# Mutating an antibody Fv against a bacterial YcfA family protein

The binder covers a varied surface of its target, a bacterial YcfA family protein. Strands present hydrophobic side chains beside charged ones, loops expose backbone groups for hydrogen bonding, and helical residues complete the site.

Target sequence: MNWPSVKARQVLAALFRLGWVEIRQCGSHKTLARTGWPNYIWAFSDGDELGRKMLSRIAKHTGLTPEDL

Starting Fv: VH: QVQLVQSGAEVKKPGASVKVSCKASGYSFTRSNIHWVRQAPGQGLEWMGRINAKLGYTKYAPRLQDRVTMTRDTSTSTVYMELSSLRSEDTAVYYCARELVSDYGSKWYWGQGTTVTVSS VL: DVVMTQSPLSLPVTLGQPASISCKSSQSLQNSEGYNALNWFQQRPGQSPRRLIYEASNRDSGVPDRFSGSGSGTDFTLKISRVEAEDVGVYYCMQSYQASYTFGQGTRLEIK

Here is the predicted structure of the unmutated complex.
Amino acid sequence: MNWPSVKARQVLAALFRLGWVEIRQCGSHKTLARTGWPNYIWAFSDGDELGRKMLSRIAKHTGLTPEDL
Amino acid sequence: QVQLVQSGAEVKKPGASVKVSCKASGYSFTRSNIHWVRQAPGQGLEWMGRINAKLGYTKYAPRLQDRVTMTRDTSTSTVYMELSSLRSEDTAVYYCARELVSDYGSKWYWGQGTTVTVSS
Amino acid sequence: DVVMTQSPLSLPVTLGQPASISCKSSQSLQNSEGYNALNWFQQRPGQSPRRLIYEASNRDSGVPDRFSGSGSGTDFTLKISRVEAEDVGVYYCMQSYQASYTFGQGTRLEIK
């Protein structure tokens, strides 16, 4: 997959557009949920730069693709 | 008890816009995606898009993305779907549907439908 | 766009007999966790749709156990073990794998 480097806020927005929803927040961590996927804990700050390796890991657990960014 | 109540029927001329509302009652509005689905007379269901109720992020069906806008007002637990540049093909019943997501899947609740008729 | 193709489009059934509806997708609906993003909806005459099945095989609450879903990847089936009069209506499959969802054409179930 050809991943750009992007801010965490942009990735989180893309997850919400994919149909993920926040069902809980505990401190700085968000529990994200989507039917058909295990819950995913989002612990990034909005300004964190996420590179190809981290985006690939997020994609495996969330269904994110480069086209969603 | 979760309910979705939609605004009343509309008659429009080609080229006009229509804005349909969908008010959710019950708890957990912000843990929802609200979908819009339409059905032309005698036809099947067409998914138009969804809006994240808490944050307002949207995804629209590619065929409609140039003409549809979805918004929400969290203070009234209401979502809106606006369709512009109406054509006779847009004559349909428009449904809102709430996907309430949890740890263990989701629940789907449907509004009663809003008939929009586009005629000259 | 993922294309969802249902068959048959019209299904006359004798009361008490089984019914089976096929749904095929133009691409796999199976995610990396092995779940299939395939849903079944029922629309009774004059009513709003109602979800019956999610994740290919999980019944929604309140859905009778005579309804069952199966399949994976691109091929899915909805079965009704014994059709009742209240089952008259149109049945739709819908993929929720991509961000943009799509419905099948619908299958009209009628009592003959």

Binder residues are labelled VH or VL, and unlabelled residues belong to the target. Numbering runs sequentially along each chain, without an antibody scheme. All structures and effects on binding are computed rather than measured, and may be mistaken. Each variant is built on the running best, initially the starting Fv, and its mutations carry forward only if it takes over that role.

## 1. VH Glu99 and VL Tyr35

The first variant has arginine in place of both VH Glu99, which grazes Thr35, and VL Tyr35, which rests on Gly36. It scores far below the starting design. No reliable bound arrangement emerges, so contacts cannot explain the result, though the shift toward positive charge may suit this loop poorly.

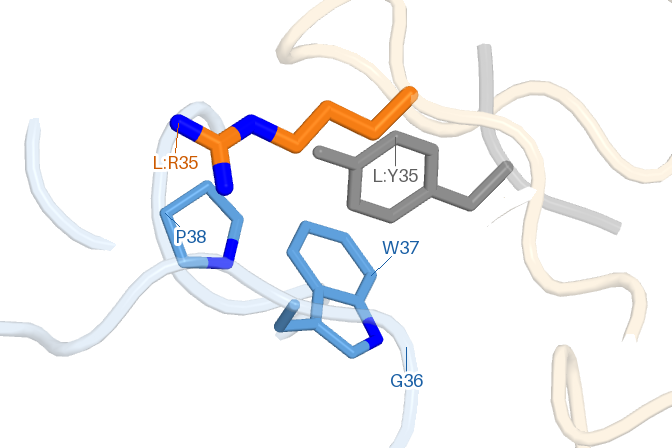
Arginine in place of VL Tyr35 is shown near Gly36, Trp37 and Pro38, with the old side chain gray, the new one orange and target residues blue. Here and below, any dashes link polar atoms that lie close in one sampled model; some don't hold up in repeat predictions, and the text doesn't count them.

## 2. VH Asn52

Aspartate stands in place of VH Asn52, which lightly contacts Phe16, Trp20 and Val21. Computed binding goes down sharply. The aspartate holds no persistent contact with the target. Since the side chains are similar in size, the likely cost is placing a negative charge beside largely nonpolar residues.

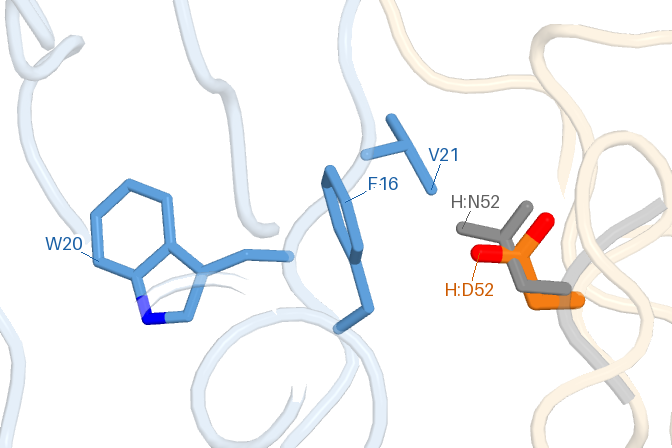
Aspartate in place of VH Asn52 is shown with Phe16, Trp20 and Val21.

## 3. VH Arg31 and VH Val101

This variant has leucine in place of VH Arg31, which lies against Ile23, and phenylalanine in place of VH Val101, which meets Val21 and Ala33. It scores above the starting design and becomes the running best.

Leucine keeps the Ile23 contact, while phenylalanine covers Val21 and Ala33 and extends to Ile23 and Arg34. Other contacts shift: VL Tyr97 gains Trp37, for example, while hydrogen bonds from VH Asp103 to Asn39 and VL Asn31 to Gly36 disappear. Fuller coverage of the hydrophobic strand surface probably outweighs the losses, although neither mutation can be credited alone.

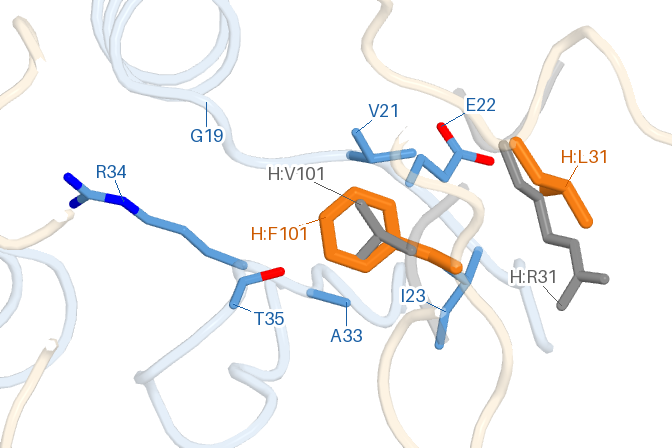
Phenylalanine in place of VH Val101 and leucine in place of VH Arg31 appear with Val21, Ile23, Ala33 and Arg34.

## 4. VH Asn52 and VH Ser102

Isoleucine in place of VH Asn52 accompanies glutamate in place of VH Ser102. The asparagine brushes Phe16, Trp20 and Val21, and the serine brushes Ile23. The pair scores far below the running best and yields no dependable model of the complex. Branching may crowd VH position 52, or the charge may be unwelcome near Ile23.

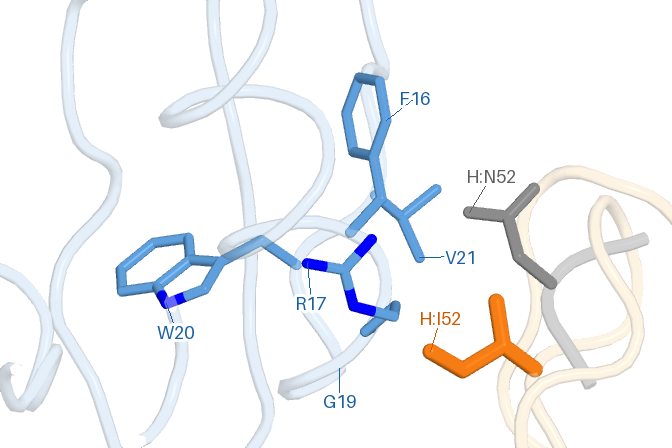
Isoleucine in place of VH Asn52 is drawn with Phe16, Trp20 and Val21.

## 5. VH Arg50 and VH Phe101

VH Arg50 hydrogen-bonds to the backbone of Arg17 and Leu18 and lies against Gly19, while VH Phe101 covers the patch around Val21 and Ala33. With leucine in place of the former and aspartate in place of the latter, computed binding goes down steeply. The binder cannot be placed with confidence. Both mutations are plausible causes, since one removes hydrogen-bond donors and the other brings charge to a hydrophobic surface.

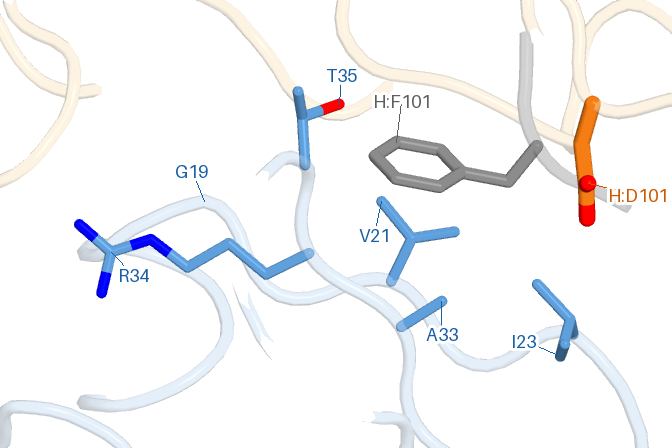
Aspartate in place of VH Phe101 is laid onto the earlier design's pose beside Val21, Ile23, Ala33 and Arg34.

## 6. VH Glu99 and VH Ser102

Here tyrosine is in place of VH Glu99, which now hydrogen-bonds to Thr35, and phenylalanine is in place of VH Ser102, at the fringe of Ile23. The variant scores far below the running best. Tyrosine both bonds to and presses against Thr35, whereas phenylalanine finds no lasting partner. VL Tyr101 gains contact with Thr35, but VH Ser106 loses its bond there and VL Glu33 leaves Pro38. Crowding around Thr35 is one possible explanation.

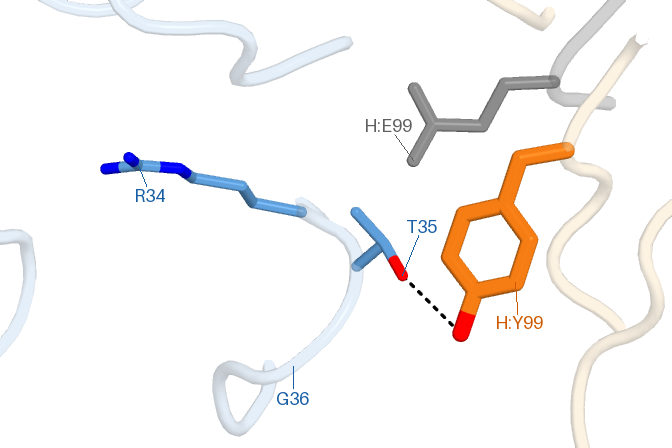
Tyrosine in place of VH Glu99 appears with Arg34, Thr35 and Gly36.

## 7. VH Tyr57 and VH Ser106

Phenylalanine goes in place of both VH Tyr57, which sits against Ala13, Phe16 and Arg17, and VH Ser106, which hydrogen-bonds to Thr35. Computed binding goes down. VH Phe57 retains the helix contacts, while VH Phe106 touches Thr35 without bonding to it. VL Asn31 and VL Glu55 regain bonds to Gly36, and VL Tyr97 loses Trp37. The missing serine hydroxyl may matter, but its effect is not isolated.

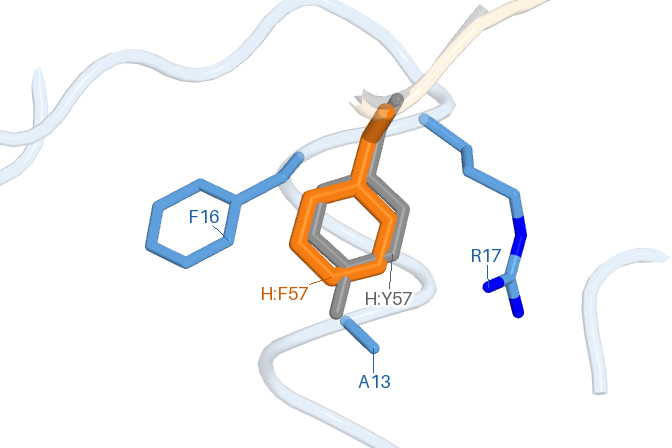
Phenylalanine in place of VH Tyr57 is shown with Ala13, Phe16 and Arg17.

## 8. VH Arg50 and VL Ser32

Alanine in place of VH Arg50 is paired with glycine in place of VL Ser32. The arginine bonds to the backbone of Arg17 and Leu18, and the serine to that of Lys60. This combination scores far below the running best. Glycine still bonds to Lys60 through its own backbone, but alanine makes no stable contact. Losing the arginine's bonds seems the likelier cause, and new contacts elsewhere with Thr35, Trp37 and His61 do not compensate.

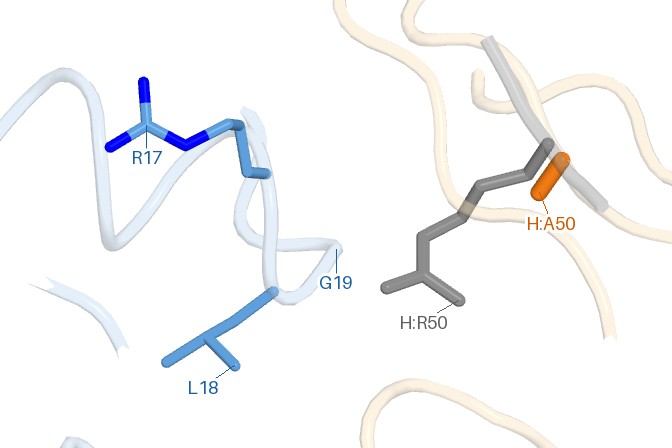
Alanine in place of VH Arg50 is drawn with Arg17, Leu18 and Gly19.

## 9. VH Tyr57 and VL Tyr97

The variant carries aspartate in place of VH Tyr57, which covers Ala13, Phe16 and Arg17, and glutamine in place of VL Tyr97, which touches Trp37 and bonds through its backbone to Arg34. Computed binding goes down greatly. Aspartate reaches only Phe16, and glutamine keeps the backbone bond but loses Trp37. Reduced aromatic packing at either site could be responsible.

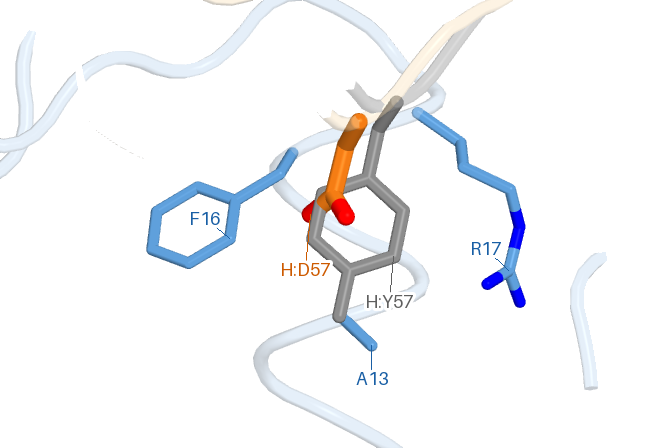
Aspartate in place of VH Tyr57 appears with Ala13, Phe16 and Arg17.

## 10. VL Glu33

The sole mutation is methionine in place of VL Glu33, which touches Pro38 and hydrogen-bonds to His61. Computed binding goes up, making this the running best. Methionine lies against Trp37, Pro38 and His61, suggesting that these rings prefer a flexible nonpolar chain to a carboxylate. Nearby, VL Asn31, VL Tyr35 and VL Glu55 regain contacts with Gly36, although other binder residues give up contacts with Ile23, Arg34 and Trp37.

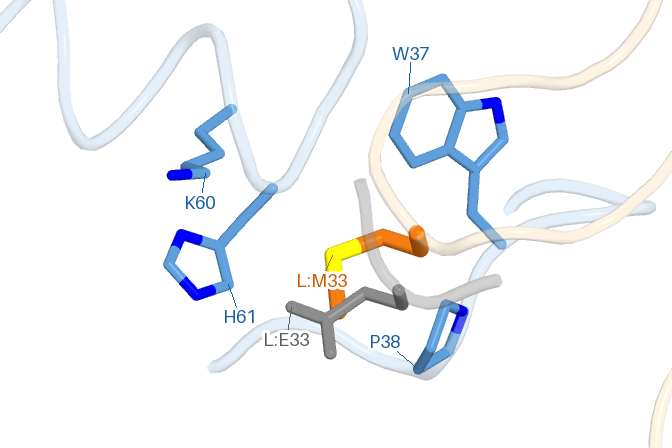
Methionine in place of VL Glu33 is shown with Trp37, Pro38, Lys60 and His61.

## 11. VH Ser32 and VH Arg50

Phenylalanine is put in place of VH Ser32, which just reaches Val21, and alanine in place of VH Arg50, the partner of the Arg17 and Leu18 backbone. The result scores far below the running best, with no trustworthy binding geometry. This agrees with the earlier losses of VH Arg50, though the added ring may contribute.

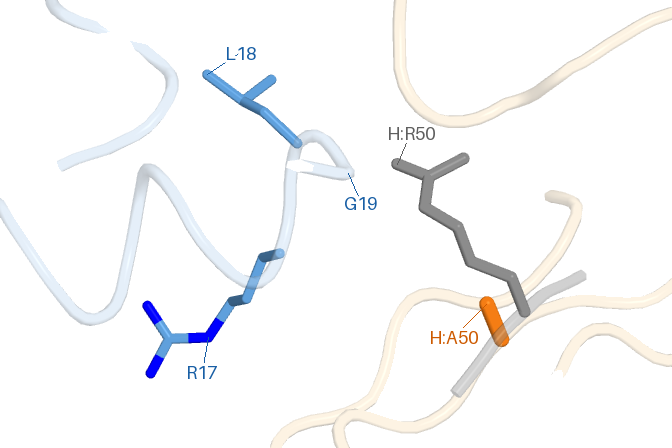
Alanine in place of VH Arg50 appears beside Arg17, Leu18 and Gly19.

## 12. VL Asn31 and VL Met33

VL Asn31 bonds to the Gly36 backbone and touches Trp37, while VL Met33 meets Trp37, Pro38 and His61. With methionine in place of VL Asn31 and serine in place of VL Met33, computed binding goes down. The new methionine contacts Gly36 and Trp37 without the hydrogen bond, and serine scarcely reaches Pro38. Either the lost bond or the thinner packing could account for the decline.

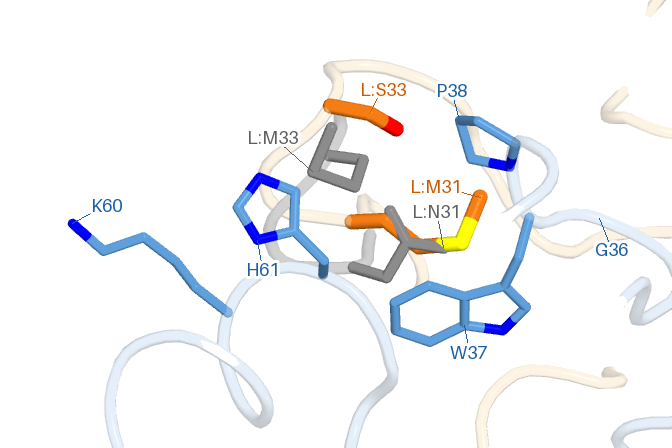
Serine in place of VL Met33 and methionine in place of VL Asn31 are drawn with Gly36, Trp37, Pro38 and His61.

## 13. VH Leu55 and VL Tyr35

This variant has tyrosine in place of VH Leu55, which rests on Phe16, and threonine in place of VL Tyr35, which lies over Gly36 and Pro38. It scores above the running best and replaces it.

The new tyrosine keeps Phe16, contacts Glu22 and hydrogen-bonds to Glu22 and Lys30. Threonine stays against Gly36 and bonds to its backbone. VH Asn52 also gains a bond to the Trp20 backbone, and VH Lys54 settles against Glu22. Both mutations add polar bonds while retaining some packing, which probably explains their joint benefit.

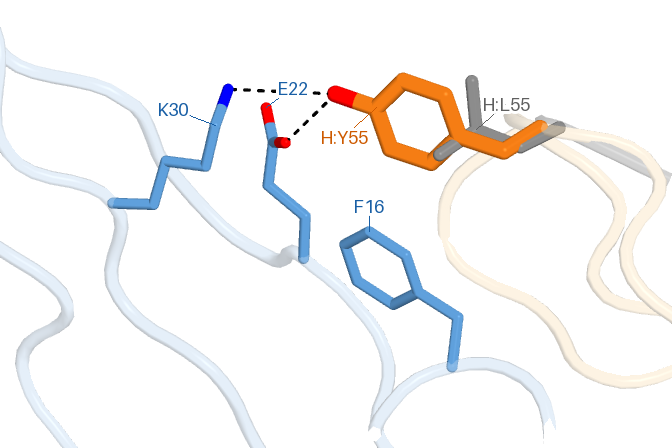
Tyrosine in place of VH Leu55 is shown with Phe16, Glu22 and Lys30.

## 14. VH Lys54 and VL Ala99

Leucine goes in place of VH Lys54, which forms a salt bridge with Glu22, and serine in place of VL Ala99, which touches Leu18. Computed binding is essentially unchanged, and the running best stands. Leucine still lies against Glu22, and serine against Leu18. The salt bridge may therefore add little, as is common for exposed ion pairs, unless the mutations offset each other.

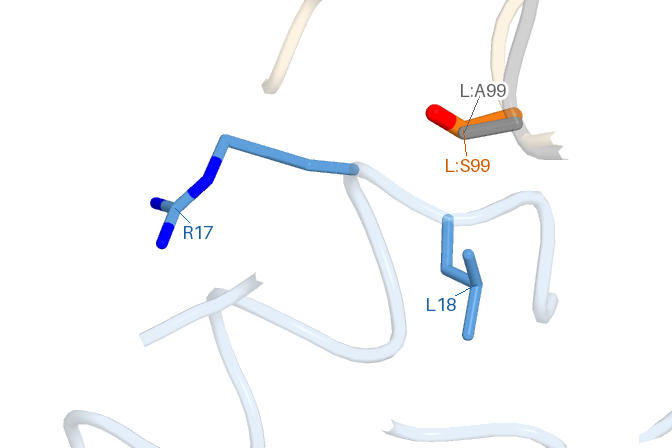
Serine in place of VL Ala99 appears with Arg17 and Leu18.

## 15. VH Ser102 and VL Asn31

Phenylalanine in place of VH Ser102, which skims Ile23, accompanies leucine in place of VL Asn31, which bonds to Gly36 and touches Trp37. The variant scores below the running best. Phenylalanine remains marginal to Ile23, and leucine keeps only Trp37. VL Met33 also loses Trp37 and Pro38, and VH Tyr55 its bond to Lys30. The asparagine may help position its loop, although it is never mutated alone.

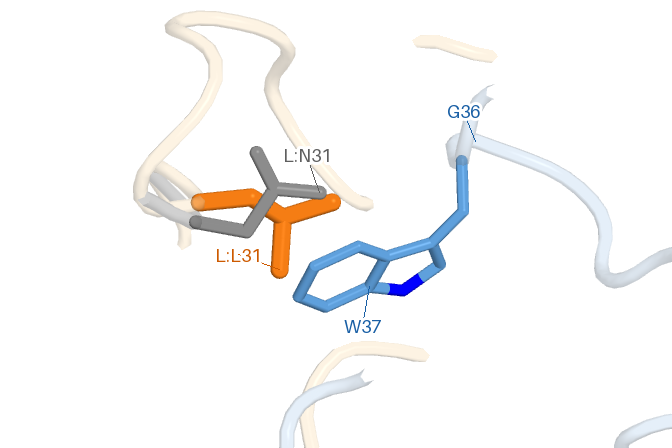
Leucine in place of VL Asn31 is drawn with Gly36 and Trp37.

## The resulting design

Variant 13 is the best overall and scores far above the starting Fv. Its accumulated mutations give VH Leu31, VH Tyr55, VH Phe101, VL Met33 and VL Thr35.

Final Fv: VH: QVQLVQSGAEVKKPGASVKVSCKASGYSFTLSNIHWVRQAPGQGLEWMGRINAKYGYTKYAPRLQDRVTMTRDTSTSTVYMELSSLRSEDTAVYYCARELFSDYGSKWYWGQGTTVTVSS VL: DVVMTQSPLSLPVTLGQPASISCKSSQSLQNSMGTNALNWFQQRPGQSPRRLIYEASNRDSGVPDRFSGSGSGTDFTLKISRVEAEDVGVYYCMQSYQASYTFGQGTRLEIK

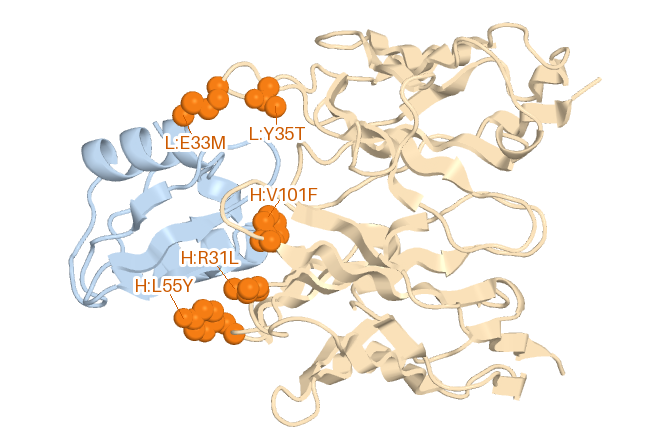
The whole final complex shows the target in pale blue, the binder in pale orange and side chains that differ from the start as orange spheres.

## What the target wants from a binder

The predictions favor nonpolar coverage of three patches. Leucine at VH 31 and phenylalanine at VH 101 cover the strands, aromatic rings at VH 55 and 57 meet the helix around Phe16, and methionine at VL 33 reaches Trp37, Pro38 and His61. Only the methionine's benefit is shown in isolation.

They also favor hydrogen-bonding side chains around those patches: VH Arg50 and VH Asn52 for the backbone from Arg17 to Trp20, VH Tyr55 for Glu22 and Lys30, VH Glu99 and VH Ser106 for Thr35, and VL Asn31 and VL Thr35 for Gly36. The charge of VH Lys54 appears dispensable, while the salt bridge from VH Asp103 to Arg24 is untested.

The clearest mutation to avoid is aspartate at VH 52. On the less direct evidence of paired mutations, the predictions also disfavor removing VH Arg50 or VL Asn31, shortening VL Met33, placing aspartate at VH 57 or 101, and enlarging the side chains at VH 99, 102 or 106.